The target is the DNA sulfur modification protein DndE from Salinibacter ruber.

Target sequence: MNFRRMRFTEDISKKLGLLKGRTGITPNILCRIGFCMSVETPSIPDPNEFAERGDREIDRPVLLGTYDPLFVAMIKERCKRDELNATGDELYEHFRAHVHRGVALLYKRVKDLPDMKHLMPDPERVPETADE

Starting minibinder: MTRREAFERGLELAKKYGDEETKNKLVDTAGLLRGAIKALSGFSPDIEELKEKYSEEVVELFREILKELEEFEEKFRKERQ

Predicted starting complex, target first:
């Protein structure tokens, strides 16, 4: 996956700021969490919906931290399931699309820090069992 | 208490008393676990299954996330409401 920094659309940059105000979570962590929500969403985000390059930039080491190899594995697996065969620069464009769509999903769902409880898997997916 | 309930309690406490670093760490760990479970292994974090598909570096990062969540969960199970 080829990039050194991610530039954000103005819309997503504004949502990152608003989410930080609501939750106290910094933009780089919000991006990581948004990405995770986006990869579990069945629809494929369209990179062309996020084609704008605004003023907010986050460098790759700040965005991904020590989990960089894990994010690369996650986007590769998602693109494989989507039958996209993306590598290098194209893989980055899909990664960026998932980050942007993910931030939009967070913005819609999260009004306060406790609303992030849905990040944990639901242990009651099977109707007759509870997580004990 | 379930893992989700312990996480929710941790978020409530982090809202009241947590600094920025504590809040970020909690959310980063939980979100990464959910994302990694969905993307790499489906619903079960089976380490042996991950070892068959992914590098030792990726598997170790997954293990670190699981360990941090267990430590966090235990911390909030022990604290009384």
């Amino acid at each position: 996956m080829n990039f050194r920094r991610m530039r954000f659309t103005e819309d997503i940059s504004k949502k990152l700021g608003l989410l930080k105000g609501r939750t106290g979570i910094t933009p780089n962590i919000l991006c990581r969490i948004g990405f995770c929500m986006s990869v579990e969403t069945p629809s494929i985000p369209d990179p062309n919906e996020f084609a704008e390059r605004g003023d907010r930039e986050i460098d790759r080491p700040v965005l991904l931290g020590t989990y960089d190899p894990l994010f690369v594995a996650m986007i590769k697996e998602r693109c494989k399931r989507d039958e996209l065969n993306a590598t290098g620069d194209e893989l980055y464009e899909h990664f960026r699309a998932h980050v942007h769509r993910g931030v939009a999903l967070l913005y819609k769902r999260v009004k306060d820090l406790p609303d992030m409880k849905h990040l944990m898997p639901d242990p009651e997916r099977v109707p007759e069992t509870a997580d004990e | 208490m379930t893992r989700r309930e312990a996480f929710e309690r941790g978020l409530e406490l982090a809202k009241k008393y947590g600094d920025e670093e504590t809040k970020n760490k909690l959310v980063d760990t939980a979100g990464l676990l959910r994302g990694a479970i969905k993307a790499l292994s489906g619903f079960s974090p089976d380490i042996e299954e991950l070892k068959e598909k992914y590098s030792e570096e990726v598997v170790e990062l997954f293990r670190e996330i699981l360990k941090e969540l267990e430590e966090f969960e235990e911390k909030f199970r022990k604290e009384r409401q």

All structures and effects here come from comparing computer predictions of the interface, and none is measured.

Would changing the binder's Glu8 to Arg disrupt binding? No, predicted binding looks undisturbed. Glu8, in helix 1, forms a salt bridge with the target's Lys117. Arginine still touches that lysine but puts like charges together, so the bridge seems dispensable. The starting design remains the baseline.

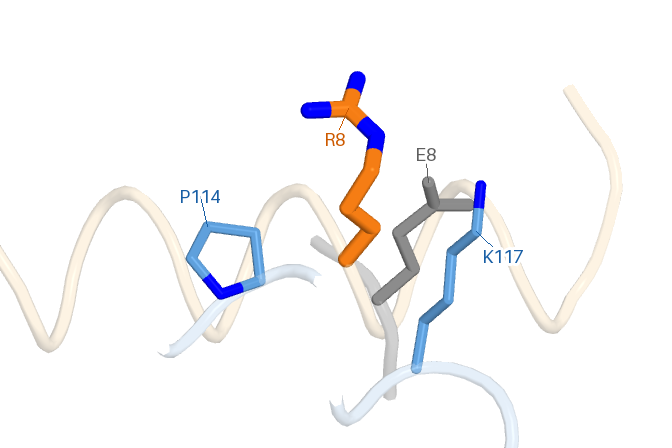
Glu8 to Arg beside the target's Pro114 and Lys117, with the old side chain gray, the new one orange and target residues blue. Here and below, any dashes link polar atoms that lie close in one sampled model; the discussion ignores those that don't recur across predictions.

Is Thr2 to Val with Asn24 to Thr beneficial, detrimental or neutral? Neutral, in the model. Neither residue at position 2 holds a steady contact. In helix 2, Asn24 hydrogen-bonds to the target's Thr26 and touches Ile25 and Ile29, while the shorter threonine reaches only Ile29. Those bonds appear nonessential, and the baseline stays.

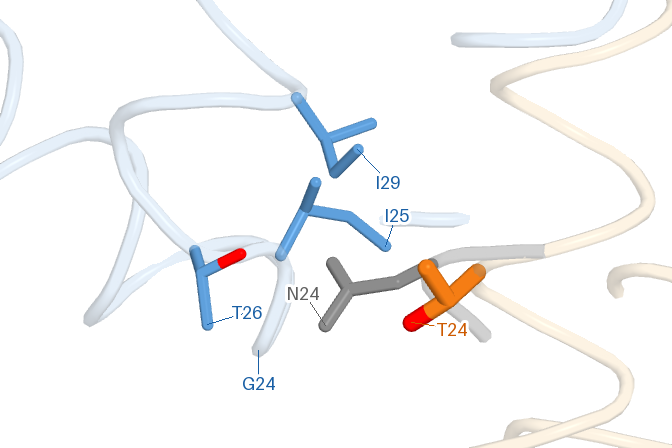
Asn24 to Thr near the target's Ile25, Thr26 and Ile29.

Does Phe7 to Leu with Leu11 to Ala help or hurt predicted binding? Neither. Leu7 preserves the phenylalanine's contacts with the target's Lys117 and Met120. Ala11 keeps the target's Leu113 but lets go of Pro114, Met116 and Lys117. This face of helix 1 apparently tolerates smaller nonpolar residues, though the mutant is not adopted.

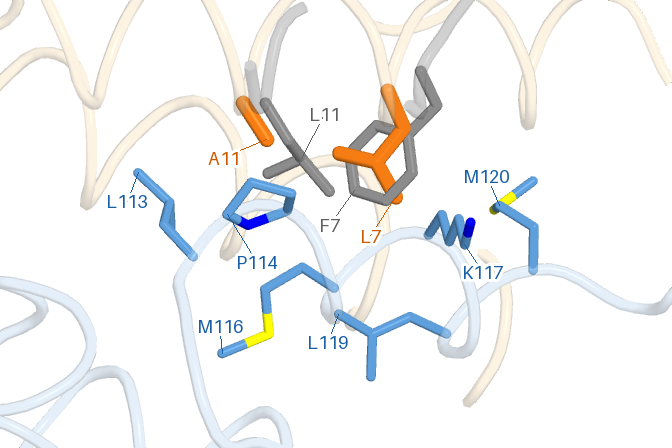
Phe7 to Leu and Leu11 to Ala facing the target's Leu113, Met116, Lys117 and Met120.

Is there a binding penalty from Ala39 to Pro? None is predicted, and no bonus either. Late in helix 2, proline retains alanine's backbone hydrogen bond to the target's Arg81 but loses its contact with Met74. The baseline keeps alanine.

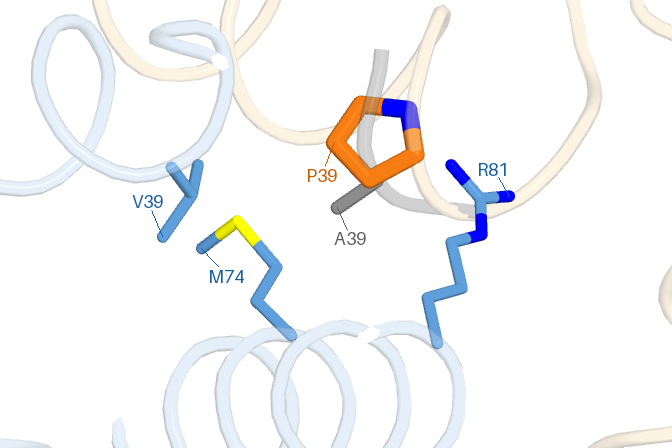
Ala39 to Pro near the target's Met74 and Arg81.

Does Phe43 to Ser make this a weaker binder? No, it is predicted to be stronger. This loop phenylalanine has no steady target contact, and serine only grazes the target's Arg125. Elsewhere, the binder's Leu33 now meets the target's Val126. Removing the ring may let that end of the target settle differently, but the contacts give no clear explanation. This mutant becomes the baseline.

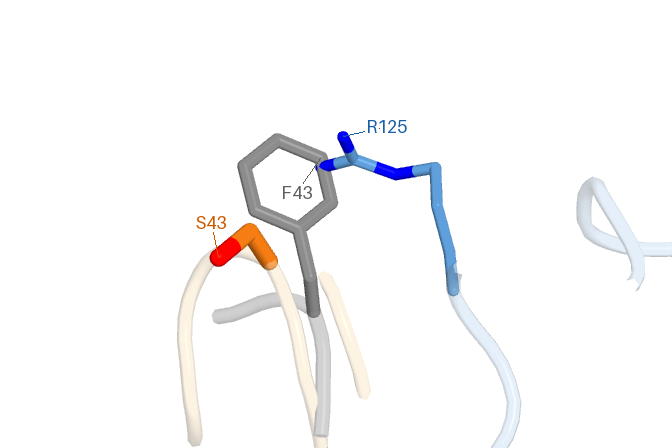
Phe43 to Ser beside the target's Arg125.

With Leu32 to Phe and Pro45 to Met, does predicted binding drop? Yes, steeply, and the model finds no reliable bound arrangement. In the baseline, Leu32 in helix 2 rests against the target's Tyr67 and Phe71, and the loop residue Pro45 touches its Pro127. A rigid ring may crowd that aromatic patch, although the two mutations cannot be separated here. Both are dropped.

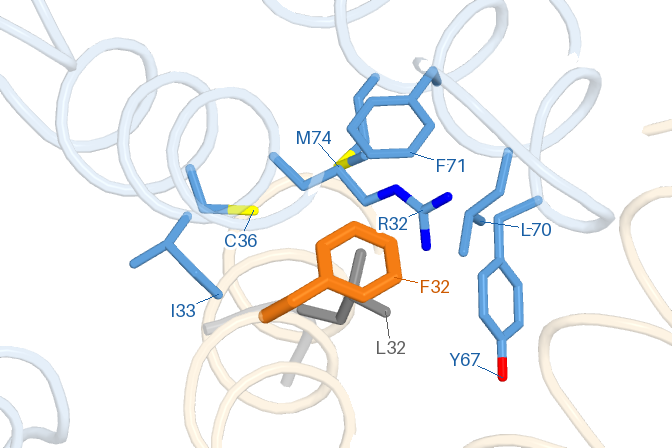
Leu32 to Phe near the target's Tyr67, Leu70 and Phe71.

Would Arg3 to Leu with Leu40 to Phe disrupt binding? Yes, severely in the prediction, leaving the binder's placement uncertain. Arg3, in helix 1, had touched the target's Val126 and hydrogen-bonded to the Pro127 backbone, a bond leucine's side chain cannot make. Leu40, in helix 2, had nestled against the target's Ala73 and Met74, where a ring may fit poorly. Either could be responsible, and neither is kept.

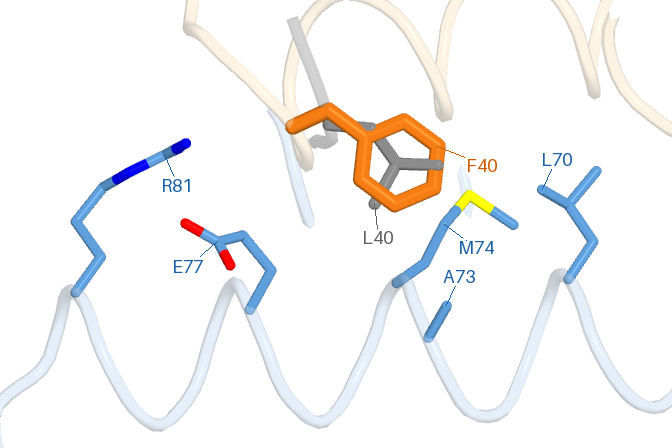
Leu40 to Phe near the target's Ala73, Met74 and Glu77.

Is Pro45 to Leu a gain, a loss or neutral? The prediction is neutral. Leucine gives up proline's contact with the target's Pro127 and finds no lasting replacement, suggesting that this loop contact contributes little. The baseline is unchanged.

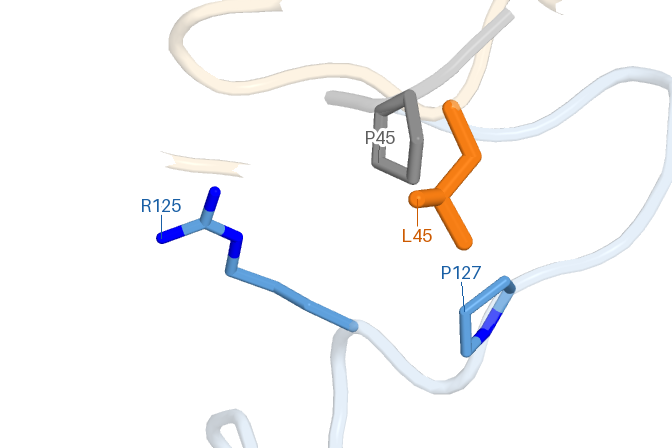
Pro45 to Leu near the target's Arg125 and Pro127.

Does Gly35 to Ala help or hurt? It hurts predicted binding. In helix 2, glycine just brushes the target's Cys36 and Met74, and alanine presses against both. Meanwhile, the binder's Ala36 loses the target's Leu70. Even a methyl group may wedge these closely set helices apart, and glycine stays.

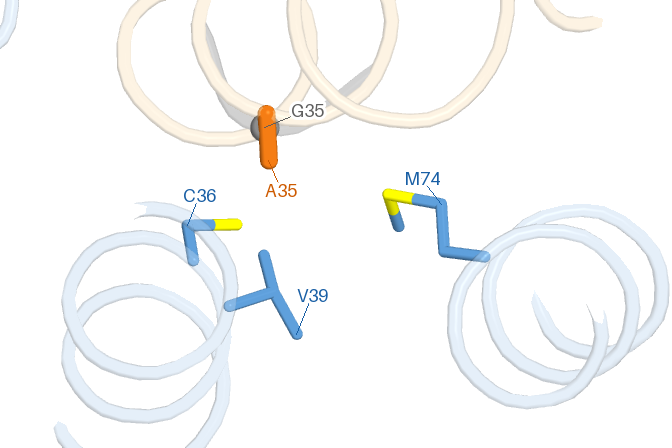
Gly35 to Ala facing the target's Cys36 and Met74.

Any penalty from Leu33 to Ala? None, and the predicted bonus is large. Leu33, in helix 2, lies against the target's Pro121 and Val126, whereas alanine only skims Pro121. The binder's Leu69 now reaches that proline, so trimming the side chain plausibly makes room for the target's tail. Ala33 joins Ser43 in the new baseline.

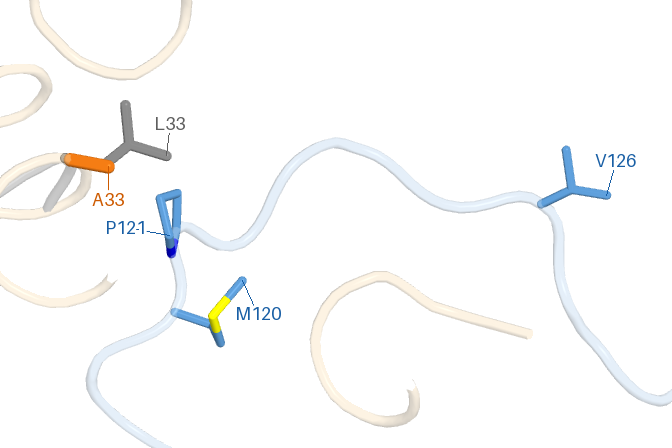
Leu33 to Ala near the target's Pro121 and Val126.

Does Pro45 to Leu with Glu70 to Lys weaken the binder? No, modelled binding is about the same. Pro45 has no steady contact in this baseline, while leucine touches the target's Arg125 and makes a backbone hydrogen bond with Glu128. Position 70, in helix 4, stays clear of the target with either charge. The added contacts bring no evident gain, and the pair is set aside.

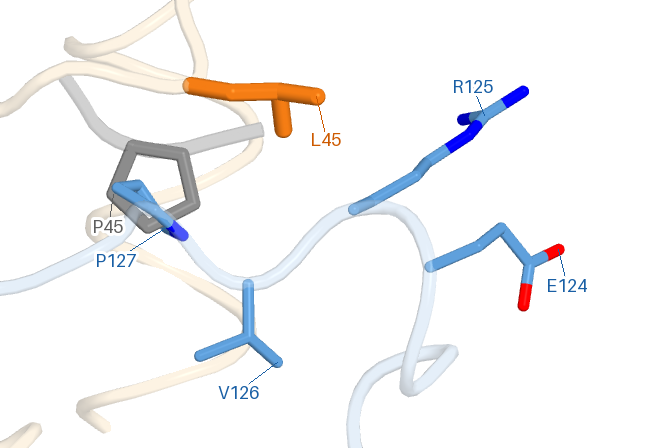
Pro45 to Leu beside the target's Arg125, Val126 and Pro127.

Does binding fall with Ala33 to Lys? Yes, it is predicted to fall. Lysine loses alanine's light touch on the target's Pro121, and the binder's Arg34 and Ile37 lose that proline too. With both leucine and lysine trailing alanine, a small side chain seems to suit this spot. Ala33 remains.

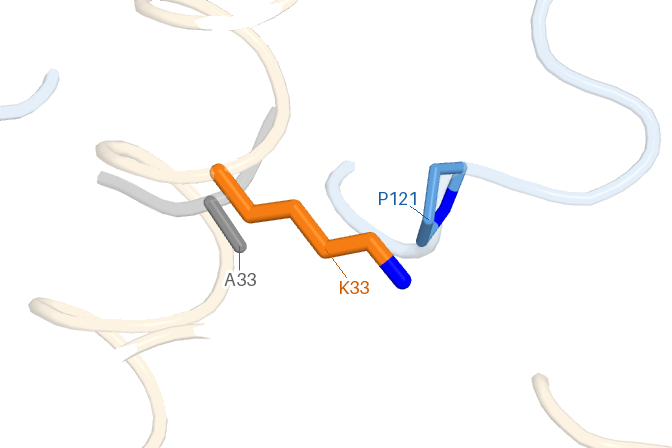
Ala33 to Lys beside the target's Pro121.

Would Phe7 to Gln with Arg34 to Leu disrupt binding? Yes, modelled binding suffers. Polar Gln7 keeps the target's Met120 but loses Met116 and Lys117. In helix 2, Leu34 still touches the target's Leu119 and Pro121, but cannot reproduce arginine's salt bridge to Glu40 or its hydrogen bond to the Met120 backbone. Either loss could matter, and the baseline stands.

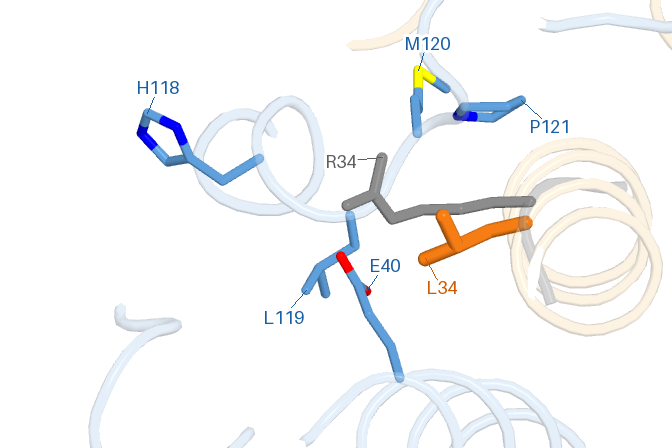
Arg34 to Leu near the target's Glu40, Leu119, Met120 and Pro121.

Is Ala39 to Val with Ser44 to Glu beneficial, detrimental or neutral? Beneficial, according to the prediction. Valine preserves the contact with the target's Met74 and the backbone bond to Arg81, and also reaches the target's Val39 and Glu77. Loop position 44 has no steady contact before or after. Fuller packing by the branched valine is a plausible cause, though it is not tested alone. Both mutations enter the baseline.

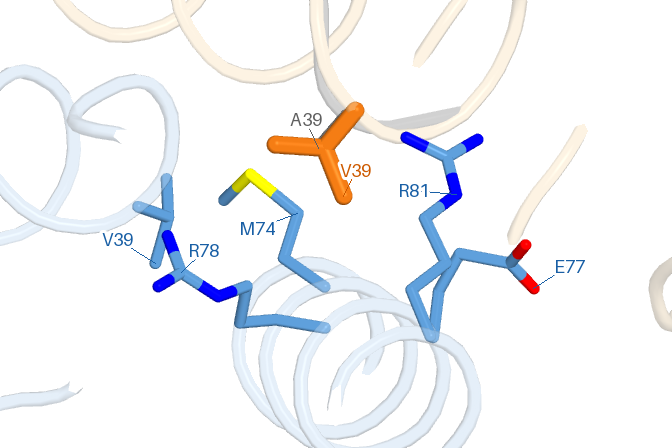
Ala39 to Val among the target's Val39, Met74, Glu77 and Arg81.

Does Leu40 to Tyr with Glu68 to Arg help or hurt? It hurts predicted binding badly. Tyr40 still meets the target's Ala73 and Met74, and Arg68, in helix 4, still hydrogen-bonds to its Tyr67, so these contacts do not explain the drop. Both mutants with a ring at position 40 fare poorly, but each carries another mutation. This pair is discarded.

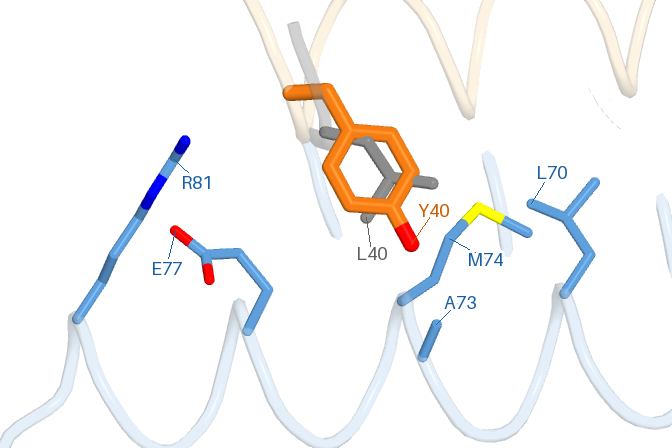
Leu40 to Tyr near the target's Ala73, Met74 and Glu77.

Does Lys53 to Tyr carry a penalty? Yes, the model predicts one. Lys53, in helix 3, makes only glancing contact with the target's Glu77, and tyrosine makes no steady contact. Losing a positive charge near that acidic residue may be the cost, though the evidence is thin. Lysine is retained.

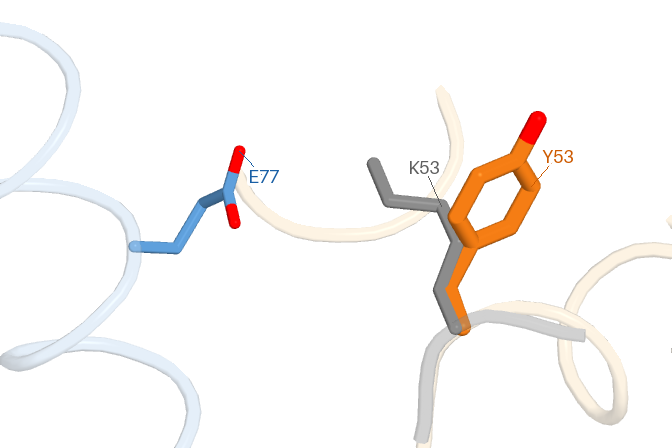
Lys53 to Tyr near the target's Glu77.

Does Val27 to Ile make a weaker binder? Yes, weaker in the prediction. Valine, in helix 2, sits against the target's Ile25 and Ile33, and isoleucine adds Leu113, Met116 and Leu119. However, the binder's Phe7 loses Met116, and its Arg3 loses a hydrogen bond to the target's Pro121. The extra carbon may overfill this hydrophobic pocket, and valine stays.

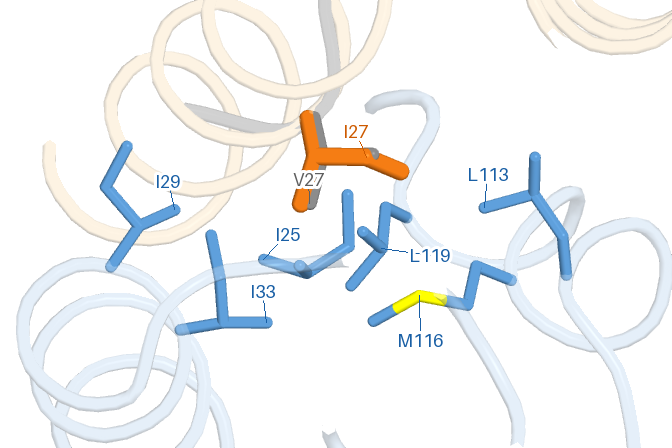
Val27 to Ile among the target's Ile25, Ile33, Leu113, Met116 and Leu119.

Does predicted binding drop with Arg3 to Glu? Yes, sharply. Arg3 runs along the target's Met120, Pro123 and Arg125, and hydrogen-bonds to the backbone at Pro121 and Arg125. Glutamate keeps only a faint contact with Met120. Arginine's reach and hydrogen-bond donors apparently outweigh its like charge with the target's Arg125, and it stays in the baseline.

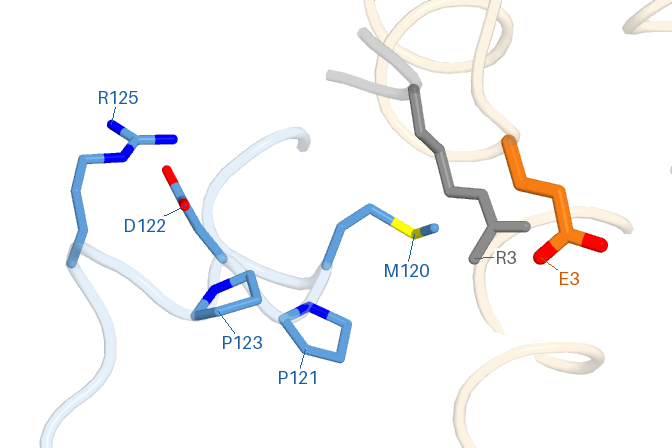
Arg3 to Glu along the target's Met120, Pro121, Pro123 and Arg125.

Would Lys25 to Glu with Leu69 to Phe disrupt binding? Yes, the predicted loss is large. In helix 2, Glu25 gives up lysine's marginal contact with the target's Tyr67. In helix 4, Phe69 loses leucine's hold on the target's Met120 and Pro121. The ring may fit badly there, but the charge reversal could also contribute. Neither is carried forward.

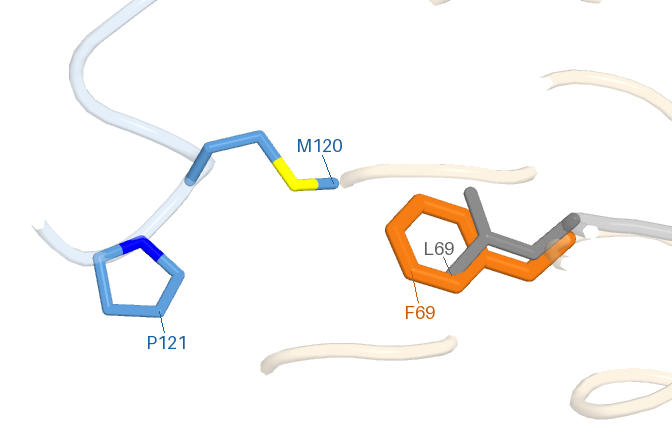
Leu69 to Phe near the target's Met120 and Pro121.

The best design overall combines Leu33 to Ala, Ala39 to Val, Phe43 to Ser and Ser44 to Glu. Its predicted binding is far better than the starting design's, and its interface is modelled with confidence.

Final sequence: MTRREAFERGLELAKKYGDEETKNKLVDTAGLARGAIKVLSGSEPDIEELKEKYSEEVVELFREILKELEEFEEKFRKERQ

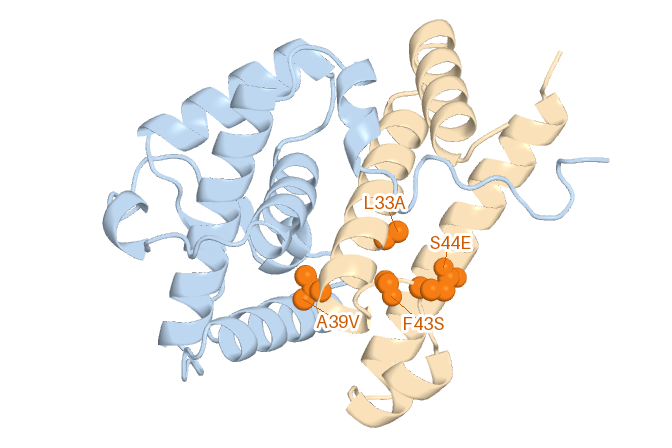
The final complex, with the target pale blue, the binder pale orange and side chains that differ from the start as orange spheres.

For this target, the predictions favor a closely fitted helix 2 with modest side chains. That means Val27 in the hydrophobic pocket, Gly35 against the target's Cys36 and Met74, and Ala33 leaving room at its Pro121. Val39 with Glu44 is favored too, as is serine over phenylalanine at position 43.

The modelled interface also rests on the binder's Arg3 and Arg34, which hydrogen-bond to the backbone of the target's tail, and on nonpolar Phe7 against the target's Met120. Leucines at 32, 40 and 69 cover hydrophobic patches, and Lys53 is best kept near the target's Glu77. The evidence for positions 7, 32, 34, 40 and 69 comes only from paired mutations, while positions 8, 11 and 24 look more forgiving.

The predictions argue against glutamate at 3, extra bulk at 27, 33 or 35 and, more tentatively, aromatic rings in place of those leucines. On this surface, a side chain that touches more of the target often fares worse than one that leaves it room.